The target is a two-component transcriptional regulator from Clostridium, or possibly one domain of it.

Target sequence: MVVERVDESIIEDEVWKYKNIKIDFSTYTFWVDDIGDELTHLNIELLKLFLSSKGKVLTREIIKERIWGEERLINDRNVDFQVWLLRKKLGLTKSELISIRSVGYKLNLRVQ

Starting nanobody, numbered sequentially: QVQLQESGGGLVQAGGSLRLSCAASGRTSNILTRGWFRKAPGKEREFVAAIALEDGITYYADSVKGRFAFSRDNAKNTVYLQMNSLKPEDTAVYYCVAWVLVRGSSGRPVLKQYWGQGTQVTVSS

Here is the predicted structure of the unmutated complex.
């Protein structure tokens, strides 16, 4: 069992927990309080990318390359839409999944 | 709770057109966005198109941009996907989706998604 902490988040046995959010990466499911739902493969990969980046700013170009690869079958508006969806589905605040105007996004998980 | 009913799928020759419809019923007042995904055999579900209902801004996957057009009829709680210049690689089951704002016990707003049952689109060469 490997436990790695990123701020107050924990990944253990393919389960990520942060405050009242729980995600099971093996089943593509999440819960916020009593609300459970599914995540798409895109949602999961995008979240993993932000988690692995440890709070660094990810430009839209980096996000496109890492999620969709070198051929980049997606534009900036679609990146913005997918980030918006992820934030809203998990109930993350704009102070947690932060938009950096004209650059990209960063994930800053808070202790409180 | 939201129920979604798709229609309009079928078999069409390459270069042809189809119009998909998705009617929403139930508790529709908190729907923030409507969209379409598709799943081809052996592939994962792929985003196709969406519309944010507040401002009407539409989003398209690059593979369909310029060929597919999203529209809506608010009186009927229905969204449409006009699919033109269809190609064999567009063959898939198309699912409509609604993203609905809900609140859990903590009061934190989250977006829950509801899916239709899917409609088959087959594009033959």
């Amino acid at each position: 069992m490997v436990v790695e902490r990123v701020d107050e988040s924990i990944i253990e046995d393919e389960v990520w927990k942060y405050k009242n959010i729980k995600i099971d990466f093996s089943t593509y499911t999440f819960w916020v309080d009593d609300i459970g739902d599914e995540l798409t493969h895109l949602n999961i990969e995008l979240l993993k990318l932000f988690l692995s980046s440890k709070g660094k700013v990810l430009t839209r170009e980096i996000i496109k390359e890492r999620i969709w690869g070198e051929e980049r079958l997606i534009n900036d508006r679609n990146v913005d839409f997918q980030v918006w969806l992820l934030r809203k589905k998990l109930g993350l605040t704009k102070s947690e999944l932060i938009s950096i105007r004209s650059v990209g996004y960063k994930l800053n998980l808070r202790v409180q | 709770q939201v129920q979604l009913q798709e229609s309009g799928g079928g078999l069409v020759q390459a270069g042809g057109s189809l119009r998909l419809s998705c009617a929403a019923s139930g508790r529709t007042s908190n729907i923030l966005t409507r969209g379409w995904f598709r799943k081809a055999p052996g592939k994962e579900r792929e985003f196709v198109a969406a519309i944010a209902l507040e401002d009407g801004i539409t989003y398209y996957a690059d593979s369909v941009k310029g060929r597919f057009a999203f529209s809506r009829d608010n009186a009927k709680n229905t969204v449409y996907l006009q699919m033109n210049s269809l190609k064999p690689e567009d063959t898939a089951v198309y699912y409509c989706v609604a993203w609905v704002l809900v609140r859990g016990s903590s009061g934190r707003p989250v977006l829950k998604q509801y899916w239709g049952q899917g409609t088959q689109v087959t594009v033959s060469s």

Every structure and binding outcome here comes from a prediction model, and none has been measured.

## Round 1: position 59

We begin in the binder's CDR2, with Y to M at position 59, and predicted binding is weaker. Tyrosine rests against the target's R77 and F81, while methionine keeps only F81. Next door, binder T58 loses its backbone hydrogen bond to R77, so the ring may help seat this whole stretch.

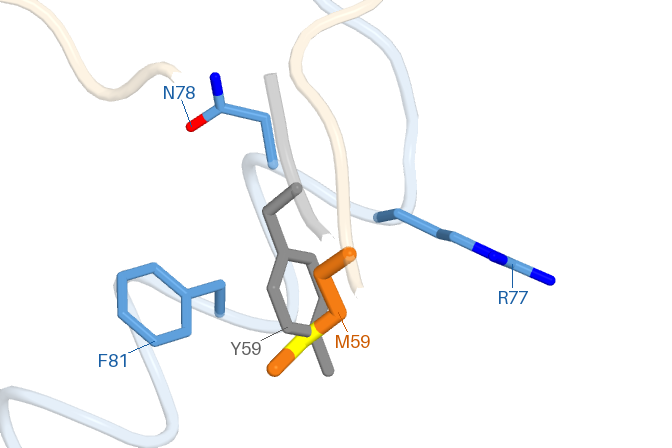
Y to M at position 59, with the old side chain gray, the new one orange, and target R77, N78 and F81 blue. These views use one predicted model apiece and draw its polar contacts as dashes; some don't hold up in repeat predictions, and the text doesn't count them.

## Round 2: position 108

In CDR3, R to H at position 108 leaves predicted binding about the same. Histidine keeps the contacts with target V32 and G91. It gives up a salt bridge to target E96 but also escapes the like charge of target K19, and perhaps the two cancel. We keep arginine.

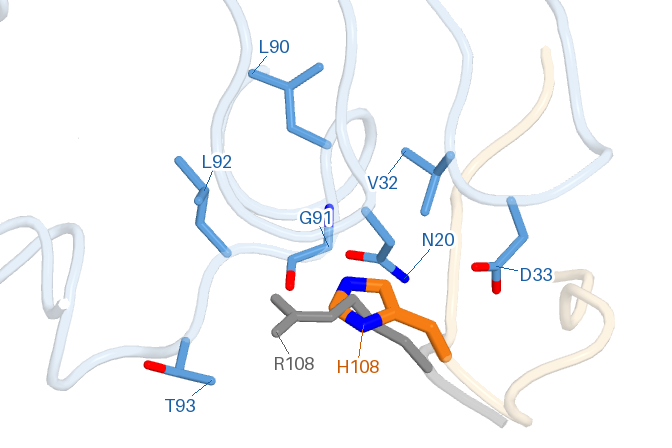
R to H at position 108, among target residues including N20, V32 and G91.

## Round 3: positions 59 and 111

Now take Y to D at position 59 together with L to F at position 111. The predicted effect is strongly negative. The original residues touch target R77 and F81, and W84, K88 and K89, respectively. The model cannot place the variant reliably, and we cannot divide the blame.

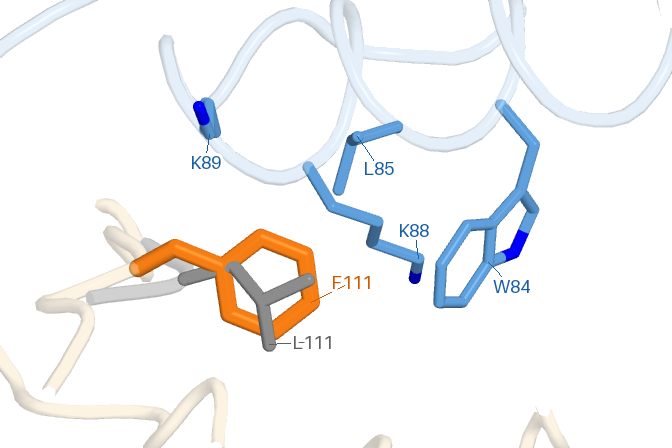
L to F at position 111, beside target W84, L85, K88 and K89.

## Round 4: position 104

G to E at position 104 is predicted to diminish binding sharply. This CDR3 glycine just grazes target D33, D34 and I35. The variant has no trustworthy placement, but repulsion between glutamate and those two aspartates is a plausible cause.

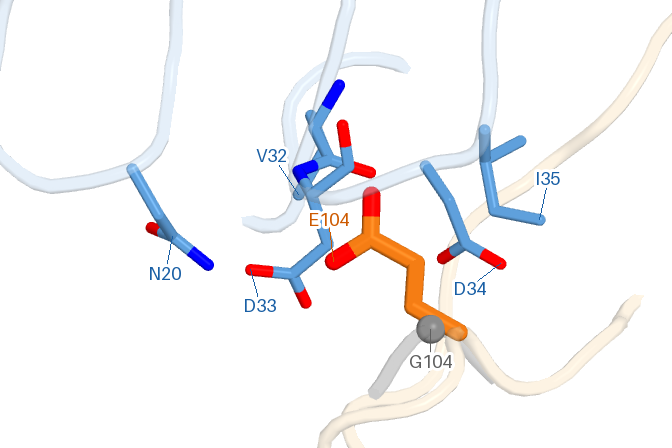
G to E at position 104, overlaid on the earlier design's pose near target D33, D34 and I35.

## Round 5: position 32

With L to F at position 32, in CDR1, the design is inferior by the score. Leucine has no lasting partner, whereas phenylalanine reaches target W84. Elsewhere, though, binder T58 and D62 lose hydrogen bonds to target R77 and N75, which may outweigh the new aromatic contact.

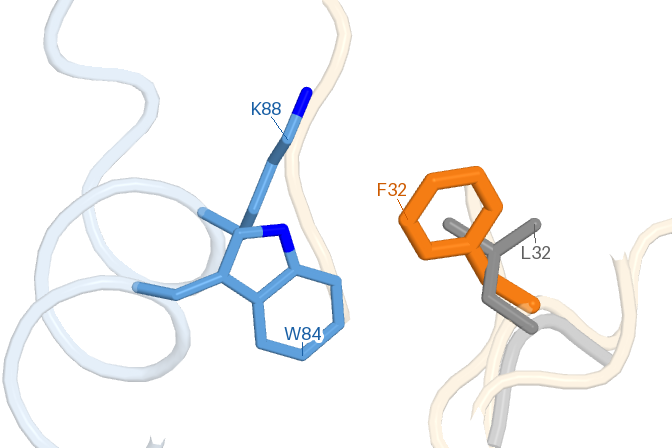
L to F at position 32, with target W84 and K88.

## Round 6: position 110

V to I at position 110 is predicted to boost binding. Valine, in CDR3, lies against target V32 and I35, and isoleucine keeps both while reaching F30 and K89. Its extra carbon probably fills this largely hydrophobic patch better. This design becomes the incumbent, our best so far.

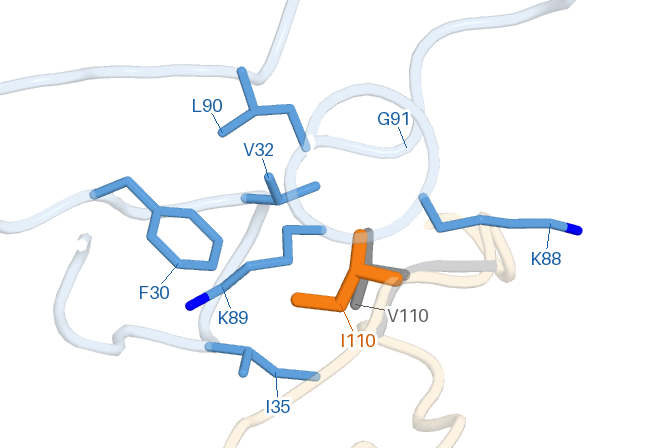
V to I at position 110, among target residues including F30, V32, I35 and K89.

## Round 7: position 59

Y to W at position 59 makes the nanobody less likely to bind, by the model. Like methionine, tryptophan holds target F81 and loses R77, and binder Y60 also loses its backbone hydrogen bond to target N78. Apparently an aromatic ring alone is insufficient, and tyrosine's shape matters.

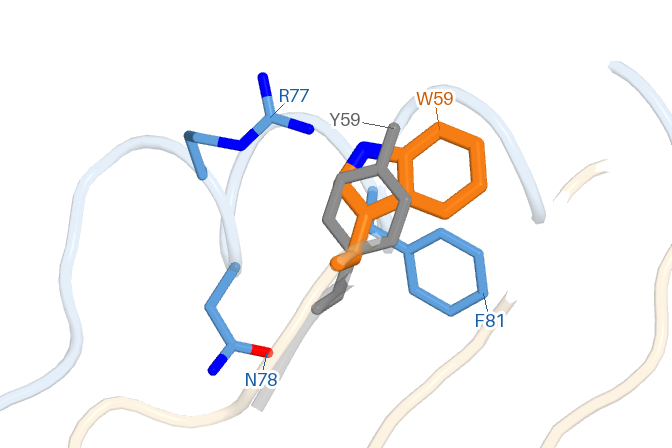
Y to W at position 59, beside target R77, N78 and F81.

## Round 8: position 112

For K to N at position 112, the predicted effect is negative. Both side chains touch target D37, but only lysine hydrogen-bonds to the backbone of target G36. A long, positive side chain seems better suited to this acidic stretch.

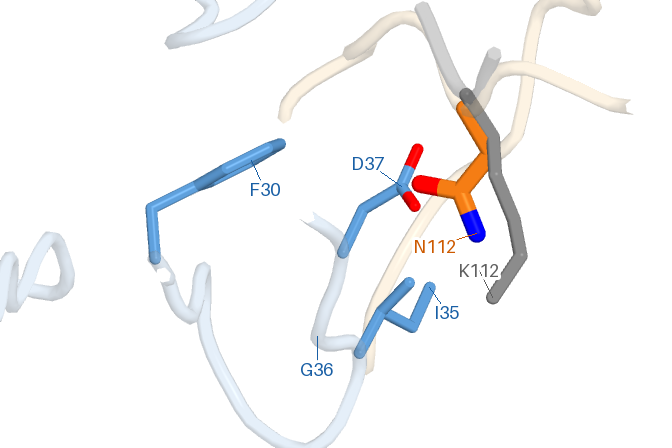
K to N at position 112, with target F30, I35, G36 and D37.

## Round 9: position 111

Predicted binding is far weaker after L to S at position 111. Leucine nestles among target W84, K88 and K89. Serine retains only K88, including the hydrogen bond between backbones, and binder D62 loses contacts with target L73 and I74. Nonpolar bulk here likely helps anchor the wider interface.

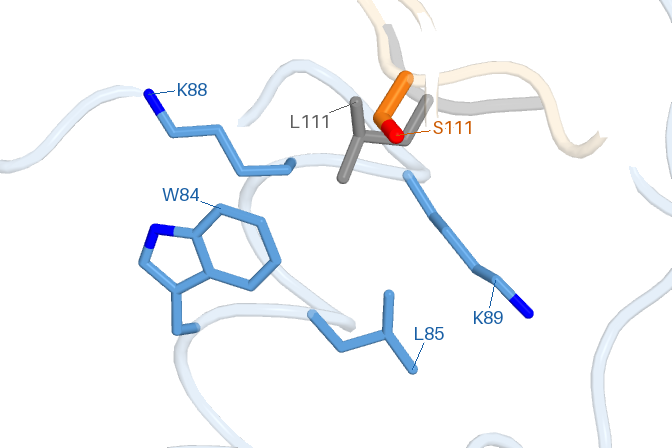
L to S at position 111, facing target W84, L85, K88 and K89.

## Round 10: position 99

W to V at position 99 is far inferior by the score. In the incumbent, this CDR3 tryptophan leans on target L85. With valine, the model finds no dependable arrangement, so we can only suppose that the large ring fills the interface or supports the loop.

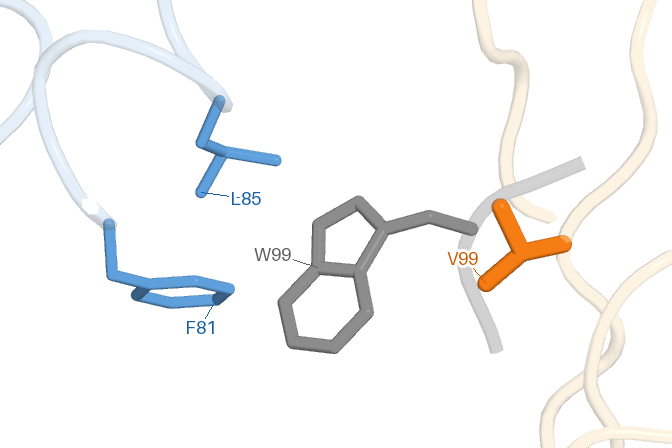
W to V at position 99, near target F81 and L85.

## Round 11: position 105

S to A at position 105 has essentially no predicted effect. Serine only brushes target D33 and D34 in this comparison. Alanine makes a backbone hydrogen bond to D33, which needs no particular side chain and brings no evident gain. Serine stays.

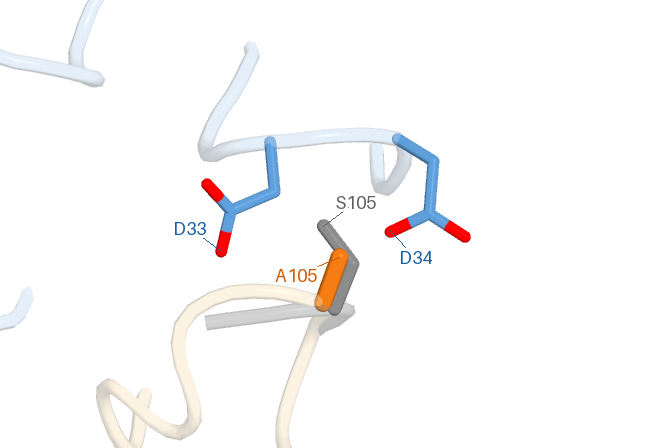
S to A at position 105, beside target D33 and D34.

## Round 12: position 109

P to T at position 109 comes out level by the score. Either residue merely skims target K88 and G91, suggesting that this side chain contributes little directly. Binder L32 picks up contact with target W84, but the incumbent stands.

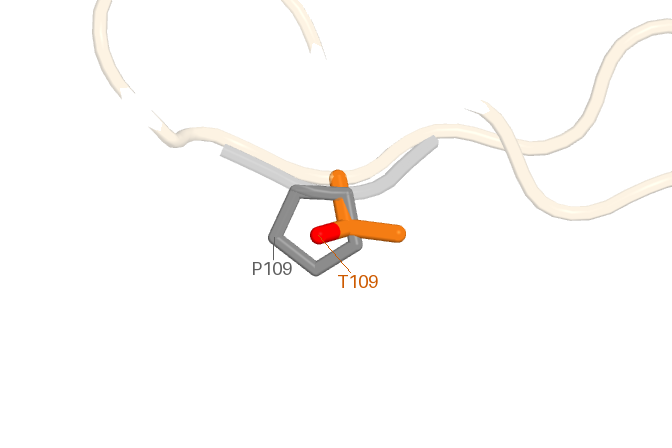
P to T at position 109, with no target residue near enough to draw.

## Round 13: position 52

Back in CDR2, A to K at position 52 gives stronger predicted binding. Alanine makes no consistent contact, while lysine lies against target F81 and W84. No salt bridge appears, so the benefit probably comes from its long hydrocarbon stem meeting the rings. Although binder L111 loses touch with W84, we carry K52 forward alongside I110.

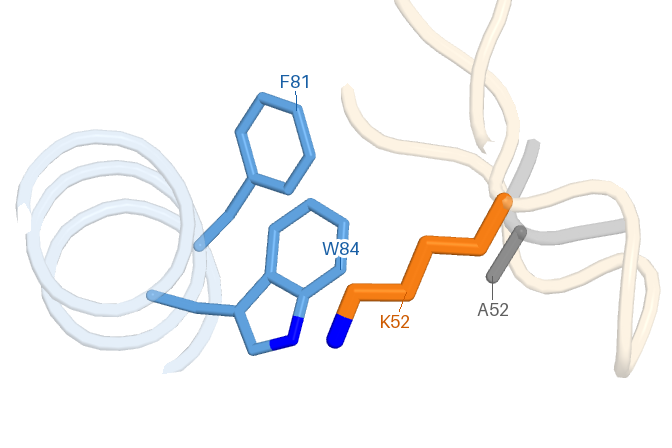
A to K at position 52, with target F81 and W84.

## Round 14: positions 52 and 105

Next come K to A at position 52 and S to K at position 105, which together are predicted to diminish binding. The new lysine touches target D33 and preserves the backbone hydrogen bond to D34, while alanine gives up target F81 and W84. The previous round makes the reversal our likelier suspect, though this comparison does not separate the two.

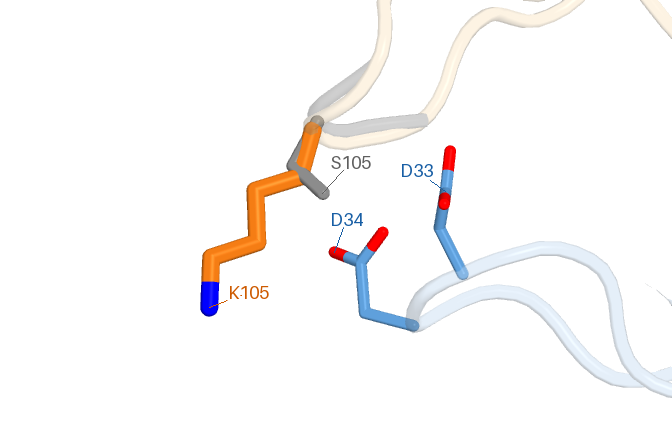
S to K at position 105, near target D33 and D34.

## Round 15: positions 32 and 104

Pair L to E at position 32 with G to T at position 104, and the predicted effect is positive. Where leucine has no steady partner, glutamate forms a salt bridge with target K88. Threonine turns glycine's glancing contact into packing against target V32, D33 and I35, with a hydrogen bond to D33.

Nearby, binder S105 engages target D34 more fully, while binder S106 loses some hydrogen bonding. Both substitutions make chemical sense, but neither is tested alone, so they enter the incumbent as a pair.

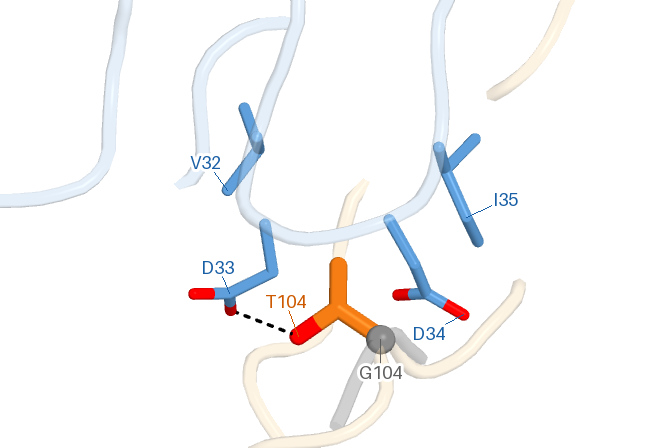
G to T at position 104, beside target V32, D33, D34 and I35.

## Round 16: positions 33 and 103

With T to V at position 33 and R to L at position 103, predicted binding hardly moves. Valine settles against target F81 and W84, which the incumbent's threonine only grazes. At position 103, either side chain has just a faint contact with target I35. Neither substitution is kept.

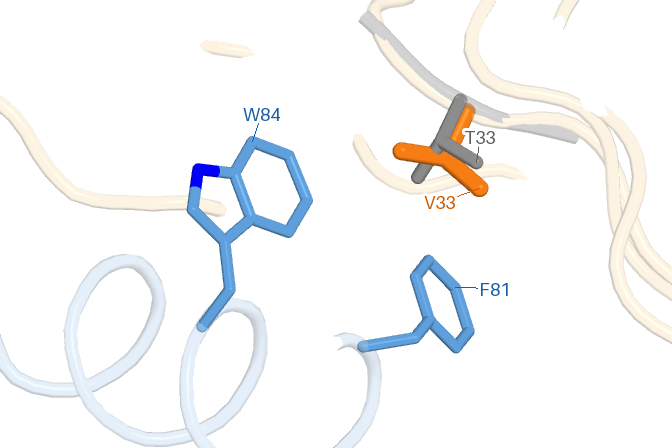
T to V at position 33, with target F81 and W84.

## Round 17: position 33

On its own, T to V at position 33 leaves the design about as likely to bind, by the model. Swapping a hydroxyl for a methyl again brings closer contact with target F81 and W84, and the contacts do not explain why that gains nothing. The incumbent remains.

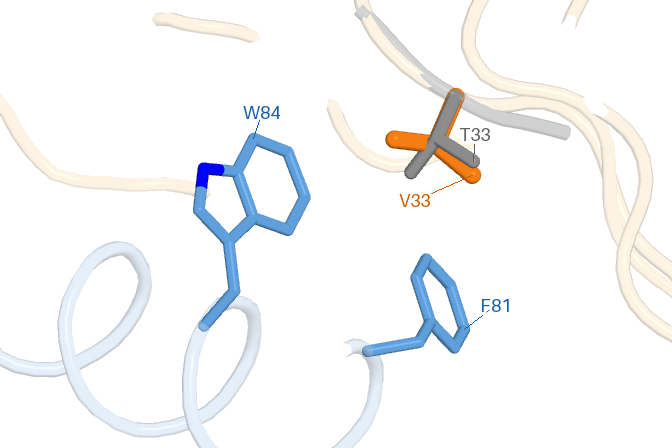
T to V at position 33 as a single substitution, beside target F81 and W84.

## The final design

The best design overall comes from round 15. It carries L to E at position 32, A to K at position 52, G to T at position 104 and V to I at position 110. Its predicted binding is far stronger than the starting nanobody's, and its interface is modelled with confidence.

Final sequence: QVQLQESGGGLVQAGGSLRLSCAASGRTSNIETRGWFRKAPGKEREFVAAIKLEDGITYYADSVKGRFAFSRDNAKNTVYLQMNSLKPEDTAVYYCVAWVLVRTSSGRPILKQYWGQGTQVTVSS

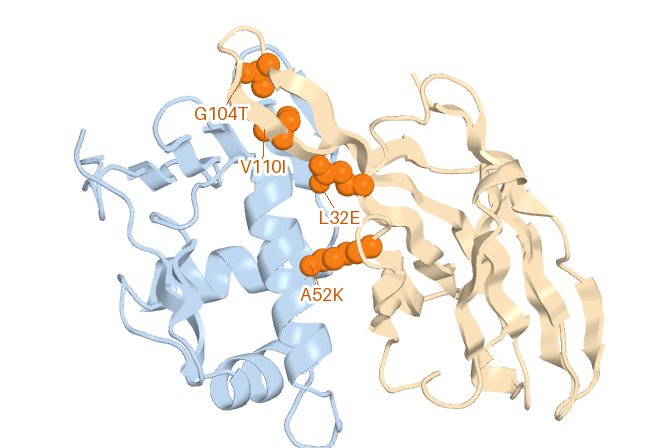
The whole final complex, with the target pale blue, the binder pale orange and side chains that differ from the start as orange spheres.

So what does this target want from a binder? Along its helical face, from R77 to K89, the predictions favor substantial side chains that fit closely: tyrosine at binder position 59, tryptophan at 99, leucine at 111 and the long stem of lysine at 52. Against target V32 and I35, they prefer isoleucine to valine at 110. Along the neighboring acidic stretch, they favor lysine at 112 and a small, neutral hydrogen-bonding threonine at 104, the latter as a pair with glutamate at 32 facing target K88.

The predictions argue against shrinking binder positions 99 or 111, replacing tyrosine at 59, shortening 112 to asparagine, putting phenylalanine at 32, or placing a negative charge at 104. An added contact alone is no promise of stronger predicted binding, so check what the rest of the interface keeps.